The target is the flagellar secretion chaperone FliS from Bacillota: MPENPYQKYKKTRFETANREKLILMLYEGAIKSLNHAKKGMEEDNIELINESLKKSQDIINELMVSLNPEAGEIATNLYSLYDYMQRRLIEANLKKEIEPVKEVKKMVEELHETWKEAMLQVHKTKYAGQKKQGGFSLEG

The starting design is a 66-residue minibinder: QKLSEDEKIFKRAKGIYRLFSLFEENGIEISSEELKKLYEMAKNAKTPEEAKKAVDKFAKYYEKLI

Modelled complex:
Amino acid sequence: MPENPYQKYKKTRFETANREKLILMLYEGAIKSLNHAKKGMEEDNIELINESLKKSQDIINELMVSLNPEAGEIATNLYSLYDYMQRRLIEANLKKEIEPVKEVKKMVEELHETWKEAMLQVHKTKYAGQKKQGGFSLEG
Amino acid sequence: QKLSEDEKIFKRAKGIYRLFSLFEENGIEISSEELKKLYEMAKNAKTPEEAKKAVDKFAKYYEKLI
Repeated sequence: MPENPYQKYKKTRFETANREKLILMLYEGAIKSLNHAKKGMEEDNIELINESLKKSQDIINELMVSLNPEAGEIATNLYSLYDYMQRRLIEANLKKEIEPVKEVKKMVEELHETWKEAMLQVHKTKYAGQKKQGGFSLEG
Repeated sequence: QKLSEDEKIFKRAKGIYRLFSLFEENGIEISSEELKKLYEMAKNAKTPEEAKKAVDKFAKYYEKLI
């Protein structure tokens, strides 16, 4: 049963909001797993290193496949940046070196902040025009 | 009030600048004139109005990226 255009529109808006949340959760998960990889490197815990770096790479891969090519060059640039991160984490695991892990973690943290601020700005612009109608009058 | 509206817009412009600087620092070329202009706008924003221009321009890309 095909969706009517109104239902498709509502589903797309809901999926966009969920996608924003998913992207932020992926960044948070990547930071957490990179911290675990750092700990593994500091403790010479090979099992923790392998598990944590694989998790980090899986998360970065999800970010890569989620990119929308319709955004143009910036999507291509982000893909290349994520691909660089993957190569650094592979090197970190092969050589058991902590510095590429720290490098990628810093990059992920900076991207995380950039996305959070972009989401806030977009929502502020939309809410500023519509805030009166949807204002919080919630009682508790 | 923790951050003024002006301070918030500068923080957002700085985040955009950092994204593009990550591209450059890692050898990822920014080739389109439109993105180069955005990068310069974010890098050089000295007033809240300049910062807002950069942030608003970036928001169009963000909306397509999500």

The site on FliS is mostly helical, with hydrophobic residues such as Ile74, Leu78, Leu81 and Trp115 alongside polar ones such as Glu73, Glu117 and Gln121. The binder meets it mainly through helices 1 and 3. All structures and binding outcomes here are computed predictions, not measurements. Each design makes one mutation in the parent, the best binder so far.

Would dropping I9V mean missing a better binder?

Result: No, it is predicted to bind about the same, and the parent stays. The binder's Ile9, in helix 1, only grazes target Gln121, and valine makes no lasting contact, so there seems little to lose.

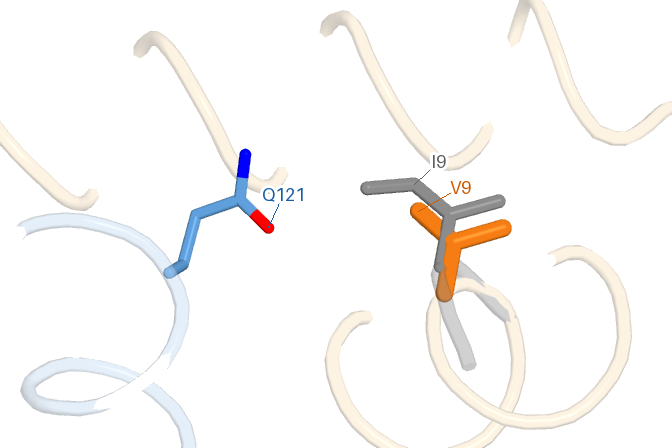
I9V beside target Gln121, with the old side chain gray, the new one orange and target residues blue. The close-ups each come from a single predicted structure, whose polar contacts are dashed; the text follows the consensus of the predictions, so the two can differ.

Is the interaction likely to be reinforced by Y62V?

Result: Yes, predicted binding improves, and Y62V is carried forward. In helix 3, the binder's Tyr62 hydrogen-bonds to target Glu20 and lies against Glu20, Trp115, Ala118, Met119 and Val122. Valine keeps only Trp115 and Ala118, but binder Leu65 gains a backbone hydrogen bond with target Asn68, and binder Ile66 settles against target Arg19. The smaller side chain may let the binder's end seat better.

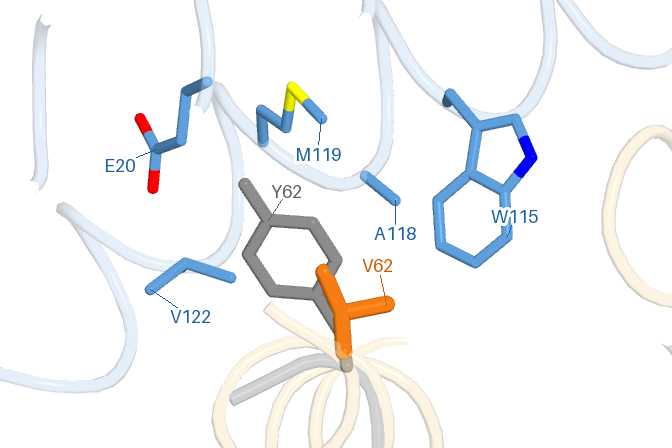
Y62V with target Glu20, Trp115, Ala118, Met119 and Val122.

How does binding shift, if at all, with L35F?

Result: It shifts sharply downward in the prediction, so the binder keeps Leu35. Both side chains reach from helix 2 to target Glu73 and Ile74, but with phenylalanine, binder Tyr61 loses its contact with target Ile74. The rigid ring probably crowds a spot that leucine fits.

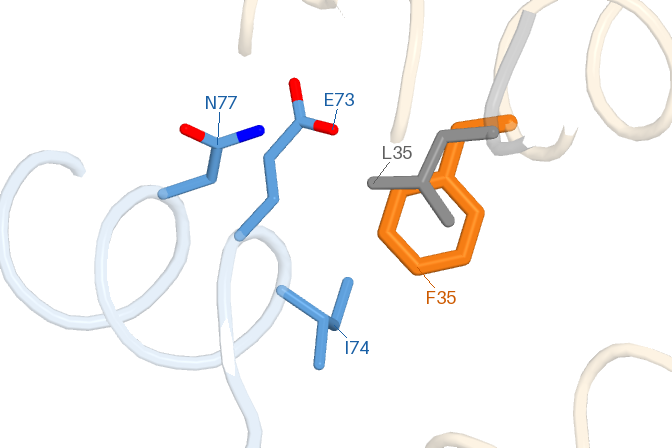
L35F with target Glu73, Ile74 and Asn77.

If we make V55A, do we lose affinity?

Result: No, we gain predicted affinity, and this design becomes the parent. Like valine, alanine in helix 3 rests against target Gln121, while binder Arg12 gains a hydrogen bond to the backbone of target Glu117. Trimming the side chain may allow a closer approach.

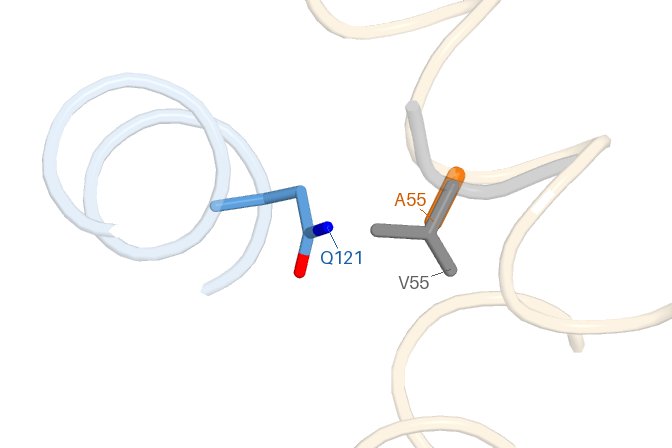
V55A with target Gln121.

What verdict describes the binding consequence of L22M?

Result: Improvement, as modelled, and L22M joins the parent. In helix 1, the binder's Leu22 touches target Leu81 and Leu111. Methionine keeps both and adds Met107 and Glu110, suggesting that its longer, flexible chain fills this largely hydrophobic patch better.

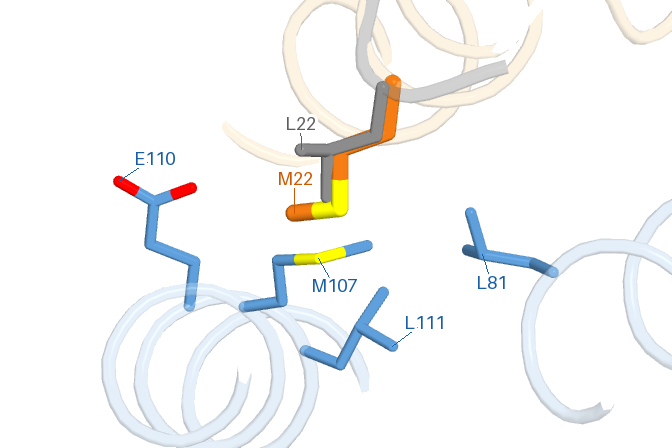
L22M with target Leu81, Met107, Glu110 and Leu111.

Does I16T damage the interface?

Result: Yes, binding is predicted to suffer, and the parent stands. The binder's Ile16, in helix 1, only brushes target Thr114, and threonine has no stable contact. Yet binder Glu5 loses its salt bridge to target Lys124, and binder Arg12 its salt bridge and hydrogen bond to target Glu117. Isoleucine may help hold the helix in position.

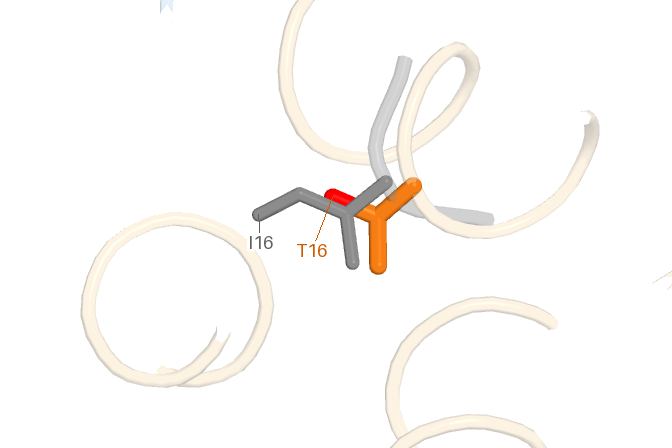
I16T, with no target residue near enough to draw.

Would leaving N26R off the panel cost us a better binder?

Result: Yes, it is predicted to bind better, so it is kept. The binder's Asn26, late in helix 1, lies against target Leu81 and Tyr84. Arginine retains Tyr84, trades Leu81 for Met107 and forms a salt bridge with target Glu103. Its long chain and charged tip plausibly suit a hydrophobic patch with an acidic edge.

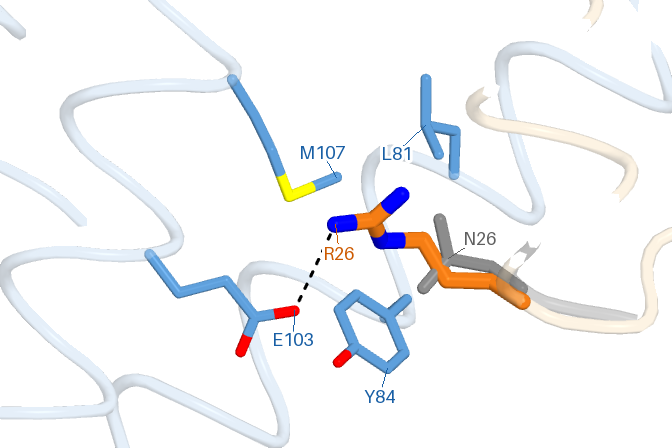
N26R with target Leu81, Tyr84, Glu103 and Met107.

Is A55S likely to reinforce the interaction?

Result: No, predicted binding is left much as it is, and alanine stays. Serine only skims target Gln121, and binder Arg12 stops packing against that residue. Binder Glu63 gains a salt bridge with target Lys126, which may offset the loss.

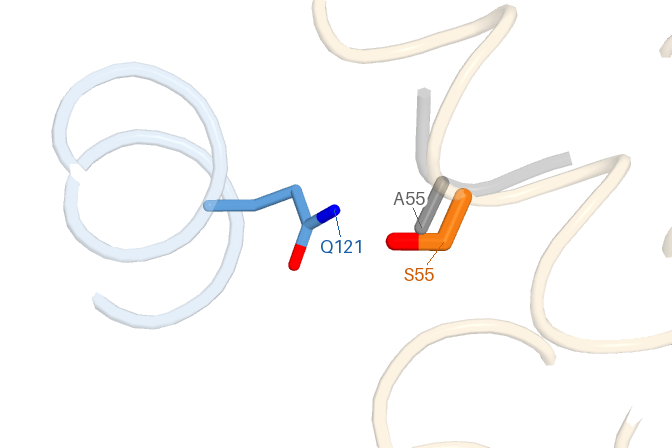
A55S with target Gln121.

Which way, if any, does R18M move binding?

Result: Predicted binding hardly moves, so the parent is unchanged. In helix 1, the binder's Arg18 just reaches target Glu110. Methionine packs against it more fully but gives up the positive charge, perhaps an even trade.

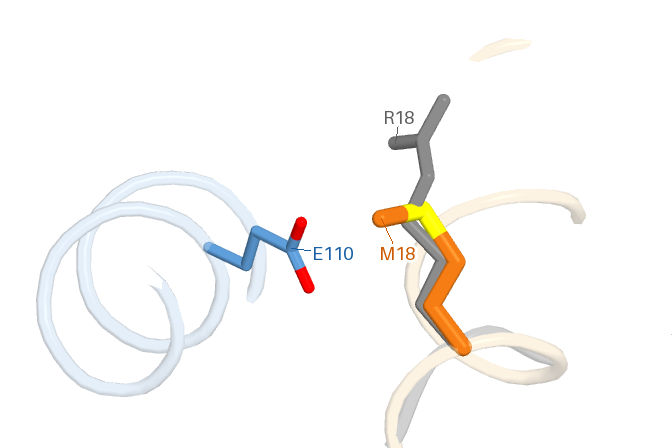
R18M with target Glu110.

Does making K11R cost affinity?

Result: No, computed affinity is about the same, and lysine remains. The binder's Lys11, in helix 1, packs against and forms salt bridges with target Glu113 and Glu117. Arginine keeps only the Glu117 bridge, while binder Glu63 pairs with target Lys126, possibly compensating.

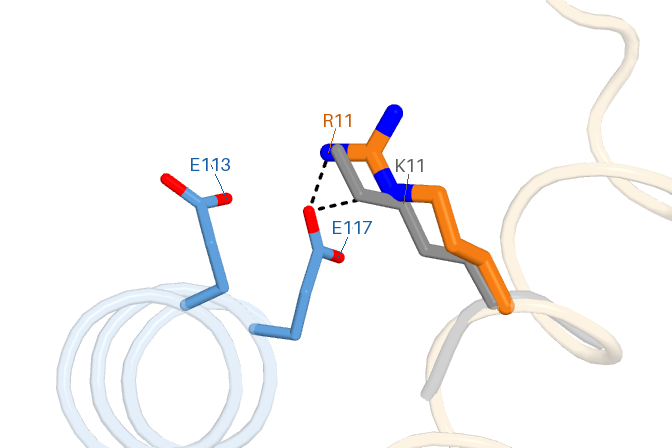
K11R with target Glu113 and Glu117.

What effect does E5Q have on binding?

Result: None to speak of is predicted, and the parent stays. The salt bridge from Glu5 in binder helix 1 to target Lys124 becomes a hydrogen bond, so a neutral polar partner appears sufficient.

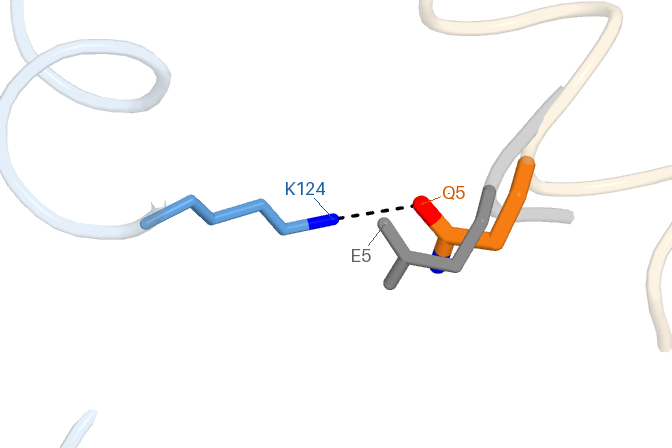
E5Q with target Lys124.

Is the interface harmed by A55Y?

Result: Yes, modelled binding weakens, and the mutation is discarded. Where alanine touches only target Gln121, tyrosine also packs against Glu117 and Ala118 and hydrogen-bonds to their backbones. However, binder Arg12 loses its own bond to the target's Glu117 backbone. The ring seems to win its contacts at the expense of the surrounding fit.

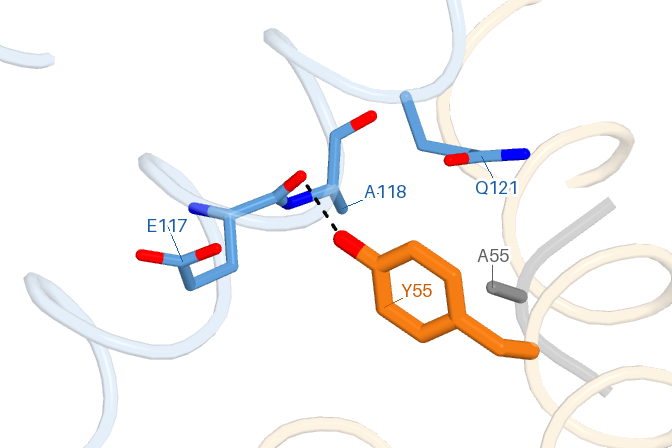
A55Y with target Glu117, Ala118 and Gln121.

If we skip K64L, do we miss a better binder?

Result: No, expected binding is similar, and the binder keeps Lys64. Either residue, near the end of helix 3, touches target Ala71 and hydrogen-bonds through its backbone to target Asn68. Neither contact needs lysine's charge.

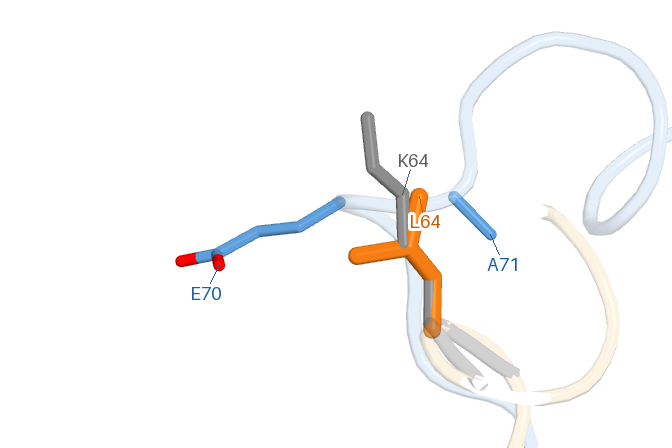
K64L with target Glu70 and Ala71.

Should we expect R18H to strengthen the interaction?

Result: No, it is predicted to stay much the same, and the parent is retained. Histidine, like arginine, makes only glancing contact with target Glu110. Together with the methionine design, this suggests a tolerant position.

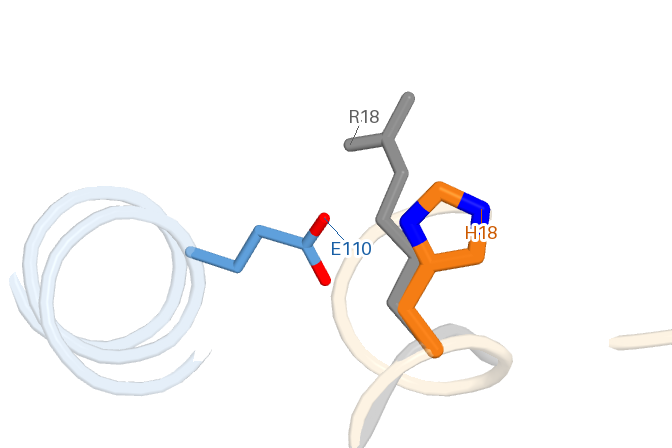
R18H with target Glu110.

How, if at all, does binding change with I16Y?

Result: It shifts downward in the model, so isoleucine stays. Tyrosine goes beyond isoleucine's light touch, packing against target Thr114 and Ala118 and hydrogen-bonding to Gln121. Binder Phe58 gains contact with target Ile74, but binder Phe23 loses it, and binder Ala55 parts from target Gln121. With threonine also worse, isoleucine's size and hydrophobicity may matter for aligning other residues.

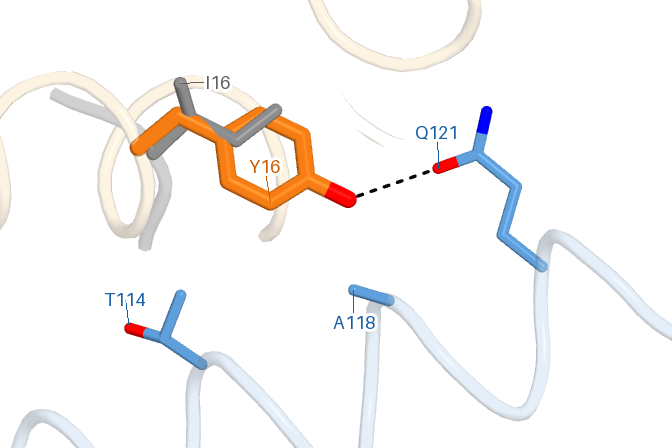
I16Y with target Thr114, Ala118 and Gln121.

Do we give up affinity with R12F?

Result: No, predicted affinity holds, though the parent is not replaced. In helix 1, the binder's Arg12 bonds to target Glu117 and Gln121 and touches Leu120, but sits near the like charge of Lys124. Phenylalanine instead packs against target Thr114, Glu117, Ala118 and Gln121. Binder Leu19 gains contact with target Leu111, while binder Lys11 loses its salt bridges. New packing and relief from repulsion may balance the lost polar bonds.

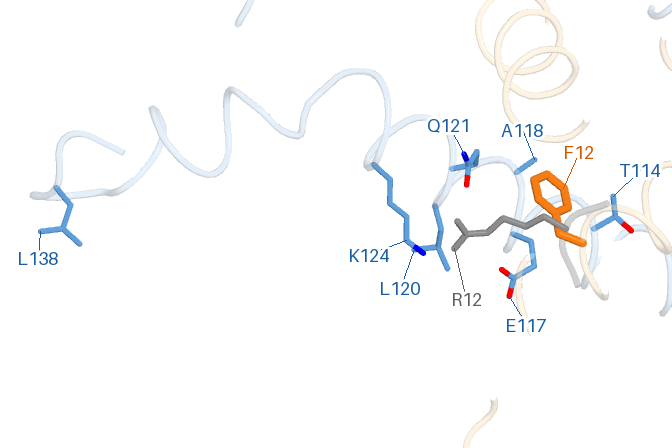
R12F with target residues including Thr114, Glu117, Ala118, Leu120, Gln121 and Lys124.

Which verdict sums up the effect of A55L?

Result: Decline, by prediction, and alanine is kept. Leucine still touches target Gln121, and binder Leu19 gains target Leu111. But target Glu117 loses its salt bridge and packing with binder Lys11 and its backbone hydrogen bond with binder Arg12. As with tyrosine, bulk here appears to disturb helix 1.

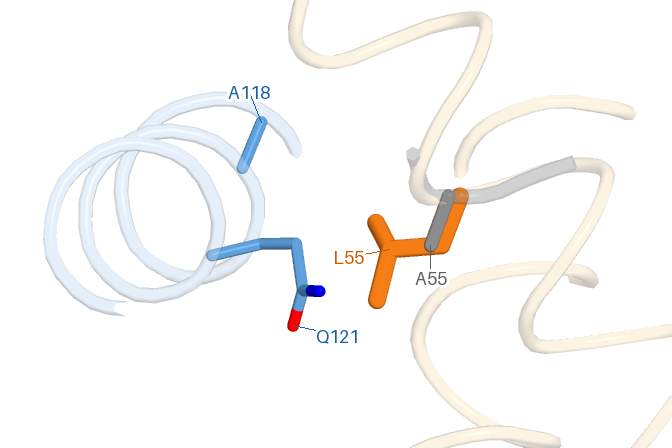
A55L with target Ala118 and Gln121.

Would A55N damage the interface?

Result: No, binding is expected to hold about level, and the parent stands. Asparagine, like serine, touches target Gln121 more lightly than alanine does. It is no smaller than valine, so size alone cannot explain this position, and polarity or shape may also count.

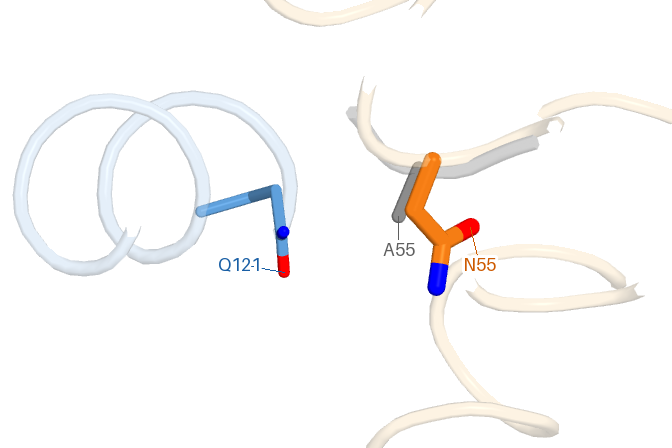
A55N with target Gln121.

The best design overall carries L22M, N26R, V55A and Y62V. Its interface is confidently modelled, and it is predicted to bind far better than the start.

Its sequence is: QKLSEDEKIFKRAKGIYRLFSMFEERGIEISSEELKKLYEMAKNAKTPEEAKKAADKFAKYVEKLI

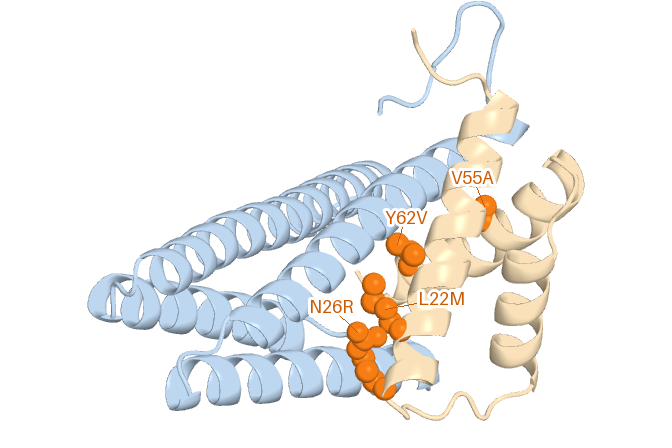
The final complex, with the target pale blue, the binder pale orange and side chains that differ from the start as orange spheres.

Against FliS, the predictions favor a closely fitted hydrophobic center with polar edges. Binder Phe23, Ile28, Leu35 and Leu65 cover the target surface around Ile74, Leu78 and Leu81, while binder Ser31 and Ser32 hydrogen-bond to target Glu73, though of these binder residues only Leu35 is varied here. The favored side chains are flexible methionine at binder position 22, arginine at 26 reaching target Glu103, compact valine at 62 against target Trp115 and Ala118, and alanine or a modest polar residue at 55 facing target Gln121. Binder positions 5, 9, 11, 12, 18 and 64 tolerate the substitutions tried.

The predictions argue against phenylalanine at binder position 35, larger hydrophobic or aromatic residues at 55, and threonine or tyrosine in place of Ile16. Even where such a mutation adds contacts of its own, it tends to cost others elsewhere in the interface.